Interviewer: What surface does this 88-residue minibinder cover? Its target is a nitroreductase domain-containing protein from the Terrabacteria group.

The target sequence is: MTRLTEEQLISLFHEPRTVSSFTEEPVTDEQLRRIQELTFYGPTAFNSQPLRITWVKSPEARERLVAHLADGNKAKTQAAPVTAILSADANWVEHADTFNPNAAGFIKGFYTTEELATPAAELSAHLQAGYFITAIRALGLDAGPMTGADFAGIKKEFFADNAEIPFLVVNLGHGEAPAYPRGARFSHDEVARSL

The starting binder is: SEQEEKNKKIALKIAIKIGDKLAELGLKKMPKVVKELLKELPKDLKDYDEIKKLMEEFIKTGDRMVLFRIVSLLFSAAGQAGRFDPFQ

In silico complex, binder last:
């Protein structure tokens, strides 16, 4: 049974580009909810789902976020219709009774320090972020992910009172195609080997 | 079979109990807990010999990664490997 046609695979993986500008067409709250739903079907350790999403839509929140971005990322983010701050919930263990009732005792008893708990949250949340970008594209939207930001400043600005660790900023909307060609991709033999 | 389903339920109960006791008592007190639970392990359980060997190793060493492997195998023997697998 084929899950996707070759045409659909090309549409999802090959044709989409990282975008830096967007049309005026809005992104609806229904689309944002659907992005979250698709993203959270991705695999995570223990079904822990530690990704957290902060949708930045208001002019006031956007201005506060832009202040923490690298200069080259300020204007595009100011103009984006929606921006997401992606974070890892370092307190993921606290939700174990919900996401994994049978293993909750073990999770709570094993992941007792930040040195144990935090890397596990980051690994799964970073994996979920790949599904997040893919879900945006699967819904016919475009994404502009960025790491060029002062994440310590973002933490203080938006996450001072919780254990979320921000790691990625993603602009999303109906993108405009880049004027330049796609960059090179590594071939299989450059990045893979069989044992 | 009816015996296989009974054994699966026992394995799951042991796995859950190990986890609950670990959360309650901490790792250092777990060798005594595991020693008592080994007596409850059905001899015809899937992977019995490997689980028993790991339990005996944990009783001796107190190694947290050995305990992780015990619980992983118990979930697998219970037919619930996917609920413990690091990626679900």
């Amino acid at each position: 049974m084929t899950r996707l046609t070759e045409e659909q695979l090309i549409s999802l993986f090959h044709e989409p580009r990282t975008v830096s500008s967007f049309t005026e067409e809005p992104v609806t709250d229904e689309q944002l909810r659907r992005i979250q739903e698709l993203t959270f079907y991705g695999p995570t350790a223990f079904n822990s789902q530690p990704l957290r999403i902060t949708w930045v839509k208001s002019p006031e929140a956007r201005e506060r976020l832009v202040a923490h971005l690298a200069d080259g990322n300020k204007a595009k983010t100011q103009a984006a219709p929606v921006t997401a701050i992606l974070s890892a919930d370092a307190n993921w263990v606290e939700h174990a009774d919900t996401f994994n009732p049978n293993a909750a005792g073990f999770i709570k008893g094993f992941y007792t320090t930040e040195e144990l708990a935090t890397p596990a949250a980051e690994l799964s949340a970073h994996l979920q972020a790949g599904y997040f970008i893919t879900a945006i594209r699967a819904l016919g939207l475009d994404a502009g992910p960025m790491t060029g930001a002062d994440f310590a400043g973002i933490k203080k600005e938006f996450f001072a009172d919780n254990a979320e660790i921000p790691f990625l900023v993603v602009n999303l909307g109906h993108g405009e195609a880049p004027a330049y060609p796609r960059g090179a991709r590594f071939s299989h033999d450059e990045v893979a080997r069989s044992l | 079979s009816e015996q296989e389903e009974k054994n699966k339920k026992i394995a799951l109960k042991i796995a859950i109990k190990i986890g609950d006791k670990l959360a309650e008592l901490g790792l250092k007190k777990m060798p005594k807990v595991v020693k008592e639970l080994l007596k409850e392990l059905p001899k015809d359980l899937k992977d019995y010999d490997e689980i028993k060997k790991l339990m005996e190793e944990f009783i001796k060493t107190g190694d947290r990664m050995v305990l992780f492997r015990i619980v992983s195998l118990l979930f697998s023997a219970a037919g619930q490997a996917g609920r413990f697998d690091p990626f679900q």

Designer: It covers a helical face bearing target N102, F106 and F110, the loop from G42 to N47, and nearby L123 and L127. Every structure and binding outcome here is a prediction, with no experimental measurement behind it. Each candidate makes substitutions in the template, meaning the best binder so far.

Interviewer: Take L22F, R64H, L67D and F68W. Binder L22 rests on target F106, G109 and F110, R64 on F110, and F68 on F46, F106 and F110, while L67 grazes F106. What is the net effect on predicted binding?

Designer: A large predicted loss, with no reliable bound arrangement. Charge or extra bulk beside the target's phenylalanines may be responsible, but the substitutions cannot be separated.

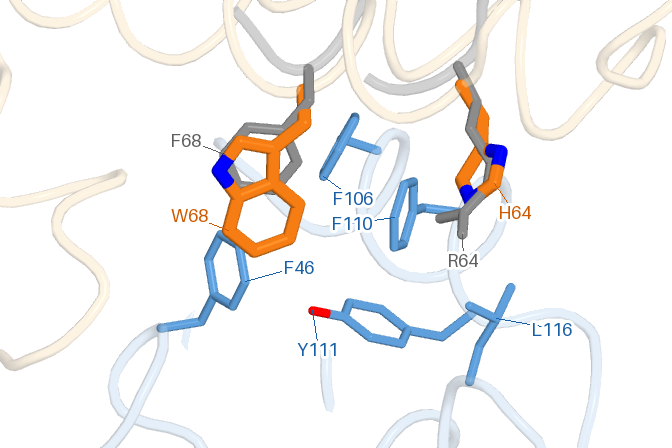
F68W and R64H near target F46, F106 and F110, with old side chains gray, new ones orange and target residues blue. These views use one predicted model apiece and draw its polar contacts as dashes; a bond that most other predictions lack is treated as absent in the text.

Interviewer: R64M, L67M, F75T and F84Y also involve binder F75, which lies against target N102 and A103, and F84, against F46 and F106. Is this predicted to bind weaker than the template, or stronger?

Designer: Much weaker, most likely. The binder's placement is uncertain. Threonine may be too small to cover the surface beneath F75, though that is only one possibility.

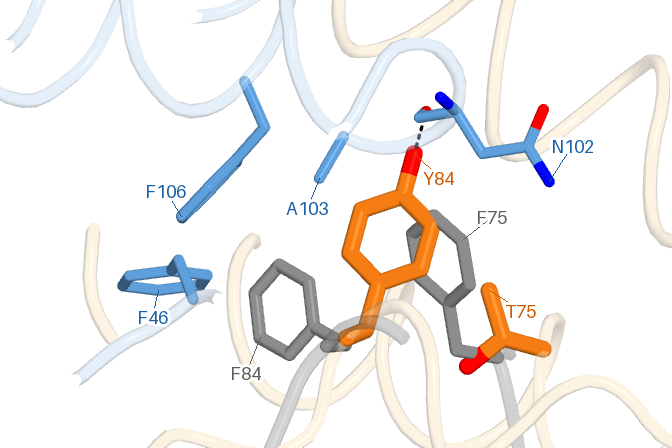
F84Y and F75T beside target F46, N102, A103 and F106.

Interviewer: L22Y and F75D replace the leucine on target F106, G109 and F110 and the ring on N102 and A103. Is modelled binding lower or higher?

Designer: Far lower, by prediction, and no convincing complex forms. Burying aspartate's charge where a ring sat is plausibly costly.

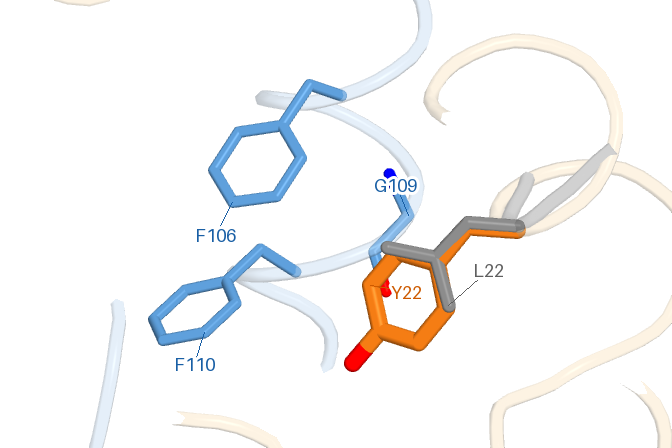
L22Y, overlaid on the template's pose, with target F106, G109 and F110.

Interviewer: R64V and L67I alter the contact with target F110 and the glancing one with F106. A stronger or a weaker candidate?

Designer: Much weaker, the prediction suggests. Both contacts persist and binder A23 reaches target K108, but binder Q80 loses its hydrogen bond to target N102. Branched side chains may fit this helix poorly, although the contacts hardly explain so large a drop.

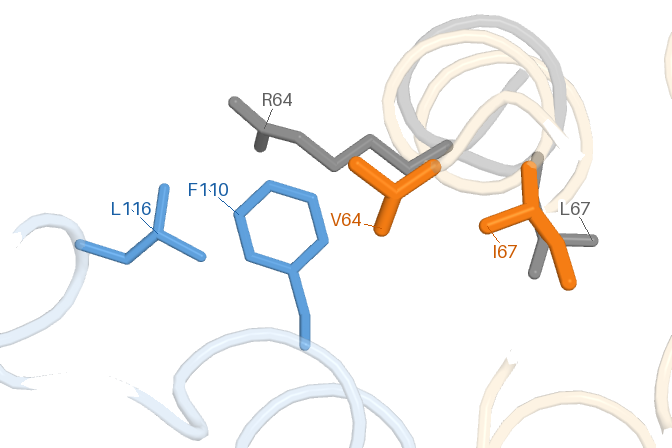
R64V and L67I with target F110 and L116.

Interviewer: L22H, R64L, V71I and F75V change binder V71, which sits on target F106, along with residues covering N102, A103, G109 and F110. What is the net effect?

Designer: A large computed loss, without a dependable pose. A more polar histidine and a smaller valine could both weaken the nonpolar packing.

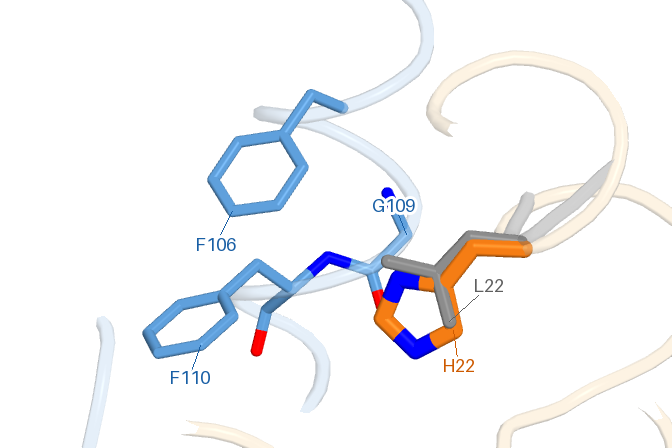
L22H, placed on the template's pose, near target F106, G109 and F110.

Interviewer: Binder I16 touches target N102, and R64 leans on F110. Would I16L with R64G be expected to bind weaker or stronger?

Designer: Far weaker is the expectation. Binder L16 keeps target N102, and R83 now touches it too, but G64 scarcely reaches F110. Binder F75 loses target A103, and Q80 its bond to N102. Glycine probably removes packing and loosens the helix.

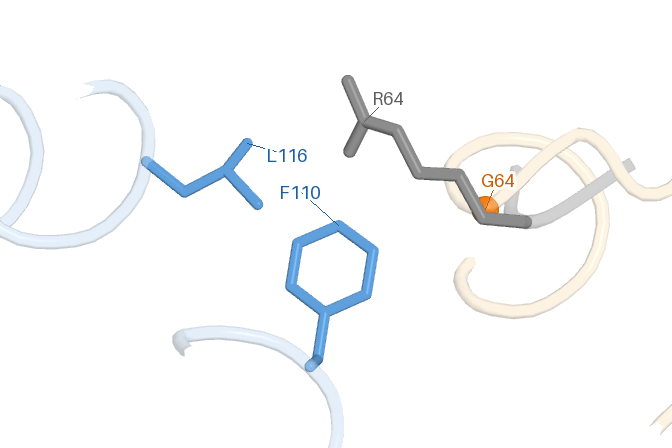
R64G beside target F110 and L116.

Interviewer: In the binder's tail, D85 brushes target F46, while F87 nestles against P43, T44, L123 and L127. Is predicted binding lower or higher after D85N and F87L?

Designer: Higher, as modelled, so this becomes the template. Binder N85 makes a backbone-to-backbone hydrogen bond with target F46, while L87 retains only T44. Removing the charge may let the tail settle against the target loop, but neither substitution is isolated.

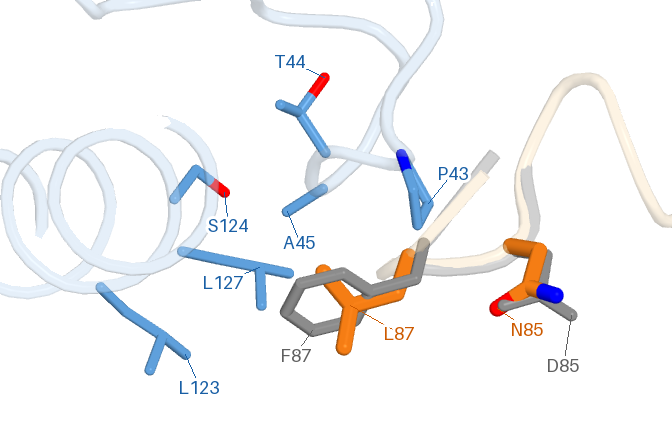
F87L and D85N with target P43, T44, A45, L123 and L127.

Interviewer: Consider L12F, G19E, A23R and R64K. Binder L12 skims target N102, G19 skims G105 and F106, A23 rests on G105, and R64 on F110. Stronger or weaker?

Designer: Much weaker, it seems from the prediction, which finds no trustworthy placement. The binder's first helix may pass too close to the target for long side chains at 19 and 23.

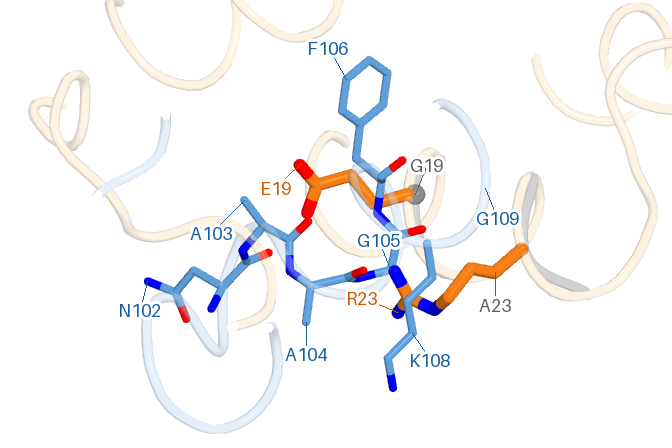
A23R and G19E, overlaid on the template's pose, near target G105, F106, K108 and G109.

Interviewer: Binder E24 has no consistent partner, R64 meets target F110, R83 has a backbone hydrogen bond to N100, and L87 touches T44. What is the net effect of E24K, R64L, R83G and L87F?

Designer: A large predicted loss. Binder K24 stays unengaged, L64 and G83 keep those contacts, and F87 covers target P43, T44, A45 and L127. However, binder L22 loses target F110. Replacing R64 might disturb that neighbouring packing, and glycine might make the tail too mobile.

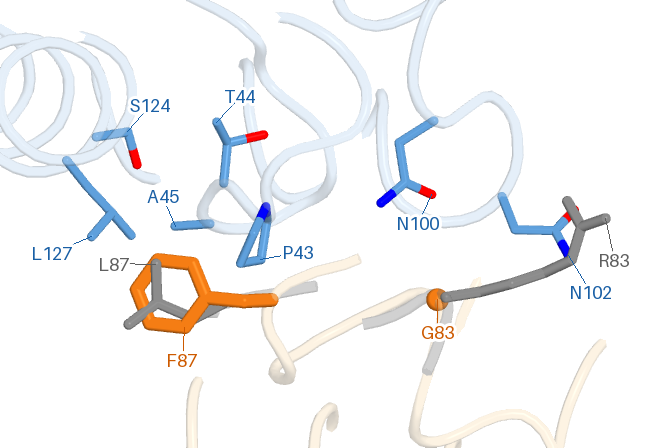
L87F and R83G with target P43, T44, A45, N100 and L127.

Interviewer: A23S and F75L replace the alanine on target G105 and the ring over N102. Is that candidate predicted to bind weaker or stronger?

Designer: Much weaker, going by the prediction. Binder S23 only grazes target G105, K108 and G109, and L75 holds no lasting contact, although F84 gains A103. Leucine apparently cannot replace the ring's broad face, and serine's polarity may also hurt.

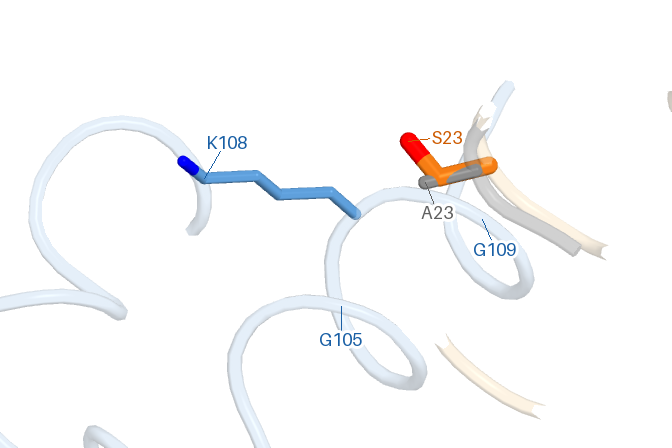
A23S near target G105, K108 and G109.

Interviewer: L22S, R64F, L67W and F84W all alter residues around target F46, F106 and F110. Is predicted binding lower or higher?

Designer: Far lower, as computed, with the binding mode unresolved. Serine probably gives up nonpolar packing, while the larger rings may crowd one another.

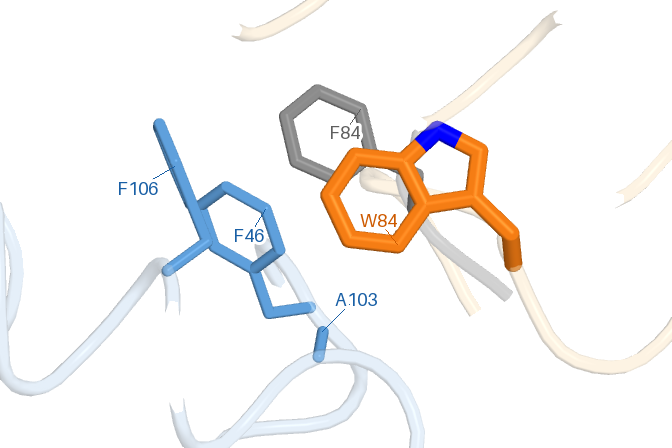
F84W beside target F46, A103 and F106.

Interviewer: R83Q and L87F change the residue bonded to target N100 and the leucine on T44. A stronger or a weaker candidate?

Designer: Neither; it is predicted to be about equivalent, so the template stays. Binder Q83 keeps the backbone bond and both touches and hydrogen-bonds to target N102. Binder F87 regains target P43, L123 and L127. The contacts don't explain why this brings no gain.

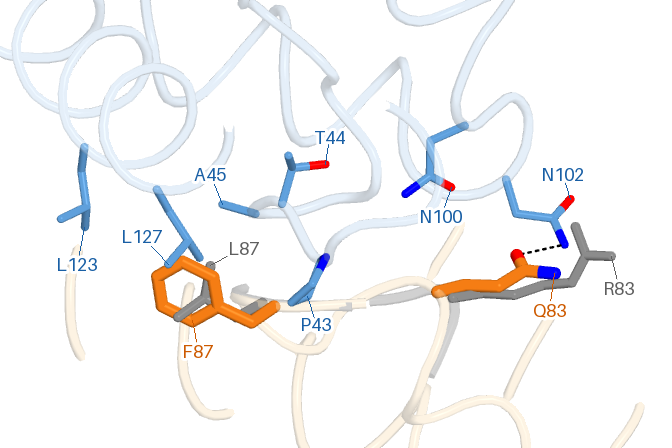
L87F and R83Q with target P43, T44, N100, N102, L123 and L127.

Interviewer: Binder G19 and A23 face target G105, F84 lies on F46 and F106, and P86 shares a backbone hydrogen bond with A45. What is the net effect of G19T, A23D, F84Y and P86V?

Designer: A large expected loss, and no credible docked structure. Crowding near target G105, a buried tyrosine hydroxyl, or a reshaped tail could each contribute.

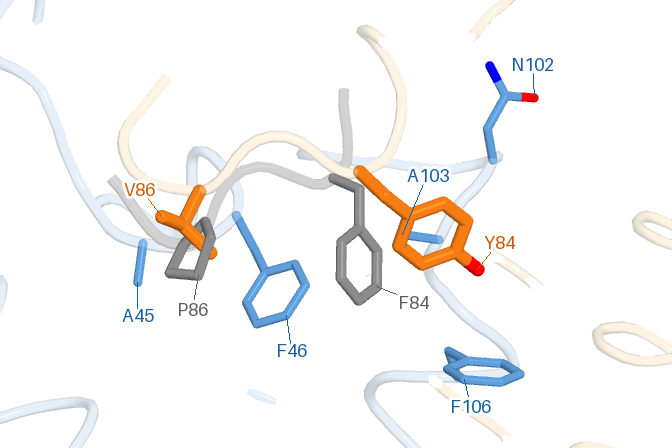
F84Y and P86V near target A45, F46, A103 and F106.

Interviewer: Take A23K, F68Y, F75M and Q88E. Binder A23 meets target G105, F68 the phenylalanine cluster, and F75 N102. Binder Q88 bonds to the backbone of target T44 and touches F46 and N47. Weaker or stronger?

Designer: Far weaker, according to the prediction. Binder K23 presses against target K108, where like charges probably repel. Binder Y68 keeps the ring's contacts, M75 has no stable partner, and E88 retains only the backbone bond, so lost packing may add to the cost.

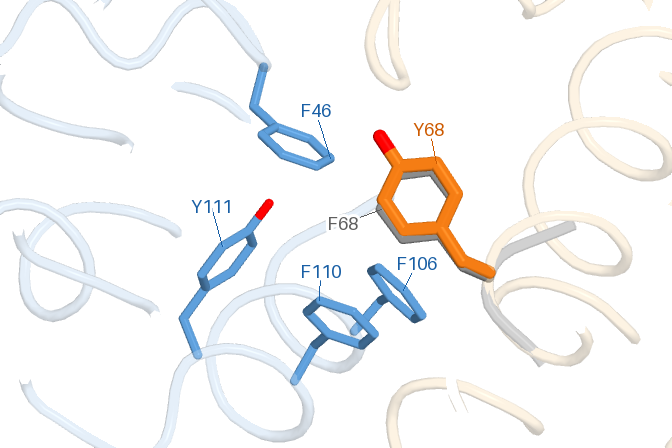
F68Y among target F46, F106, F110 and Y111.

Interviewer: Binder L22 covers target F106, G109 and F110, R83 bonds to N100, P86 bonds to A45, and L87 touches T44. Is computed binding lower or higher after L22F, R83Q, P86S and L87F?

Designer: Higher, by prediction, making this the template. Binder F22 keeps leucine's partners, Q83 adds a hydrogen bond to target N102, and F87 spans P43, T44, A45, L123 and L127. Binder S86 loses the bond to target A45 and just brushes F46. Since R83Q with L87F makes little difference, the gain probably involves L22F, P86S or both. A ring at 22 may fit the aromatic surface more fully, or serine may relax the tail.

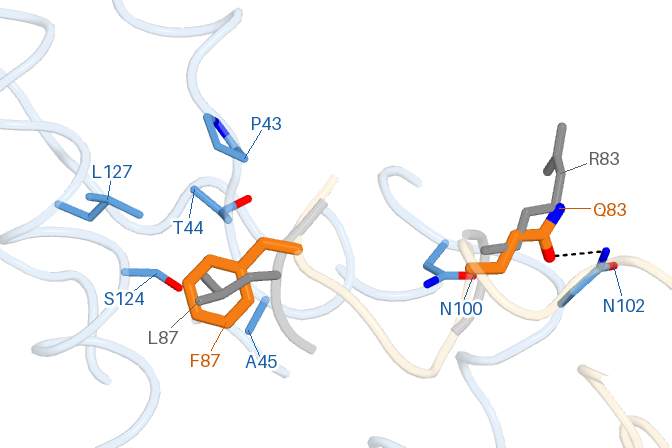
L87F and R83Q beside target P43, T44, A45, N100, N102 and L127.

Interviewer: Which design is best overall?

Designer: That one, predicted to bind far better than the start. It carries L22F, R83Q, D85N and P86S, with position 87 back to phenylalanine.

Its sequence is: SEQEEKNKKIALKIAIKIGDKFAELGLKKMPKVVKELLKELPKDLKDYDEIKKLMEEFIKTGDRMVLFRIVSLLFSAAGQAGQFNSFQ

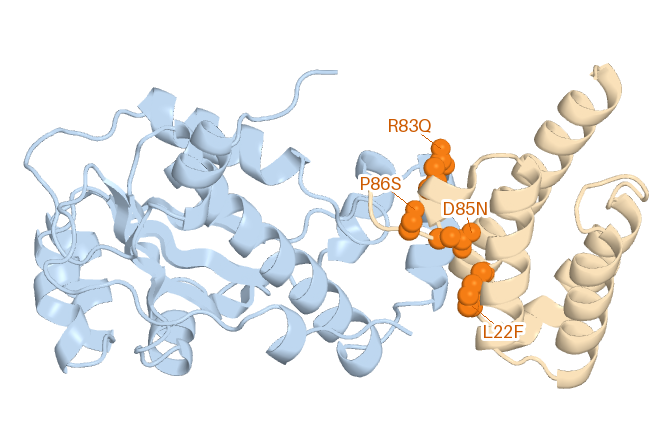
The final complex, with the target pale blue, the binder pale orange and side chains that differ from the start as orange spheres.

Interviewer: What does this target want from a binder?

Designer: The predictions favor phenylalanines at binder 22, 68 and 84, supported by V71 and M65, around target F46, F106 and F110. They favor keeping binder R64 against target F110 and L116, and binder F75 over target N102 and A103. Every candidate replacing either fares far worse, though always alongside other substitutions.

Near the binder's end, they favor neutral polar residues: N85, Q88 bonded to the backbone of target T44, and Q83 bonded to target N100 and N102, although arginine also serves at 83. Binder 87 accommodates phenylalanine or leucine against the target loop.

Finally, they favor small residues at binder 19 and 23, facing target G105, and point away from positive charge beside target K108, smaller side chains at binder 75, and tryptophans or strongly polar replacements in the aromatic patch.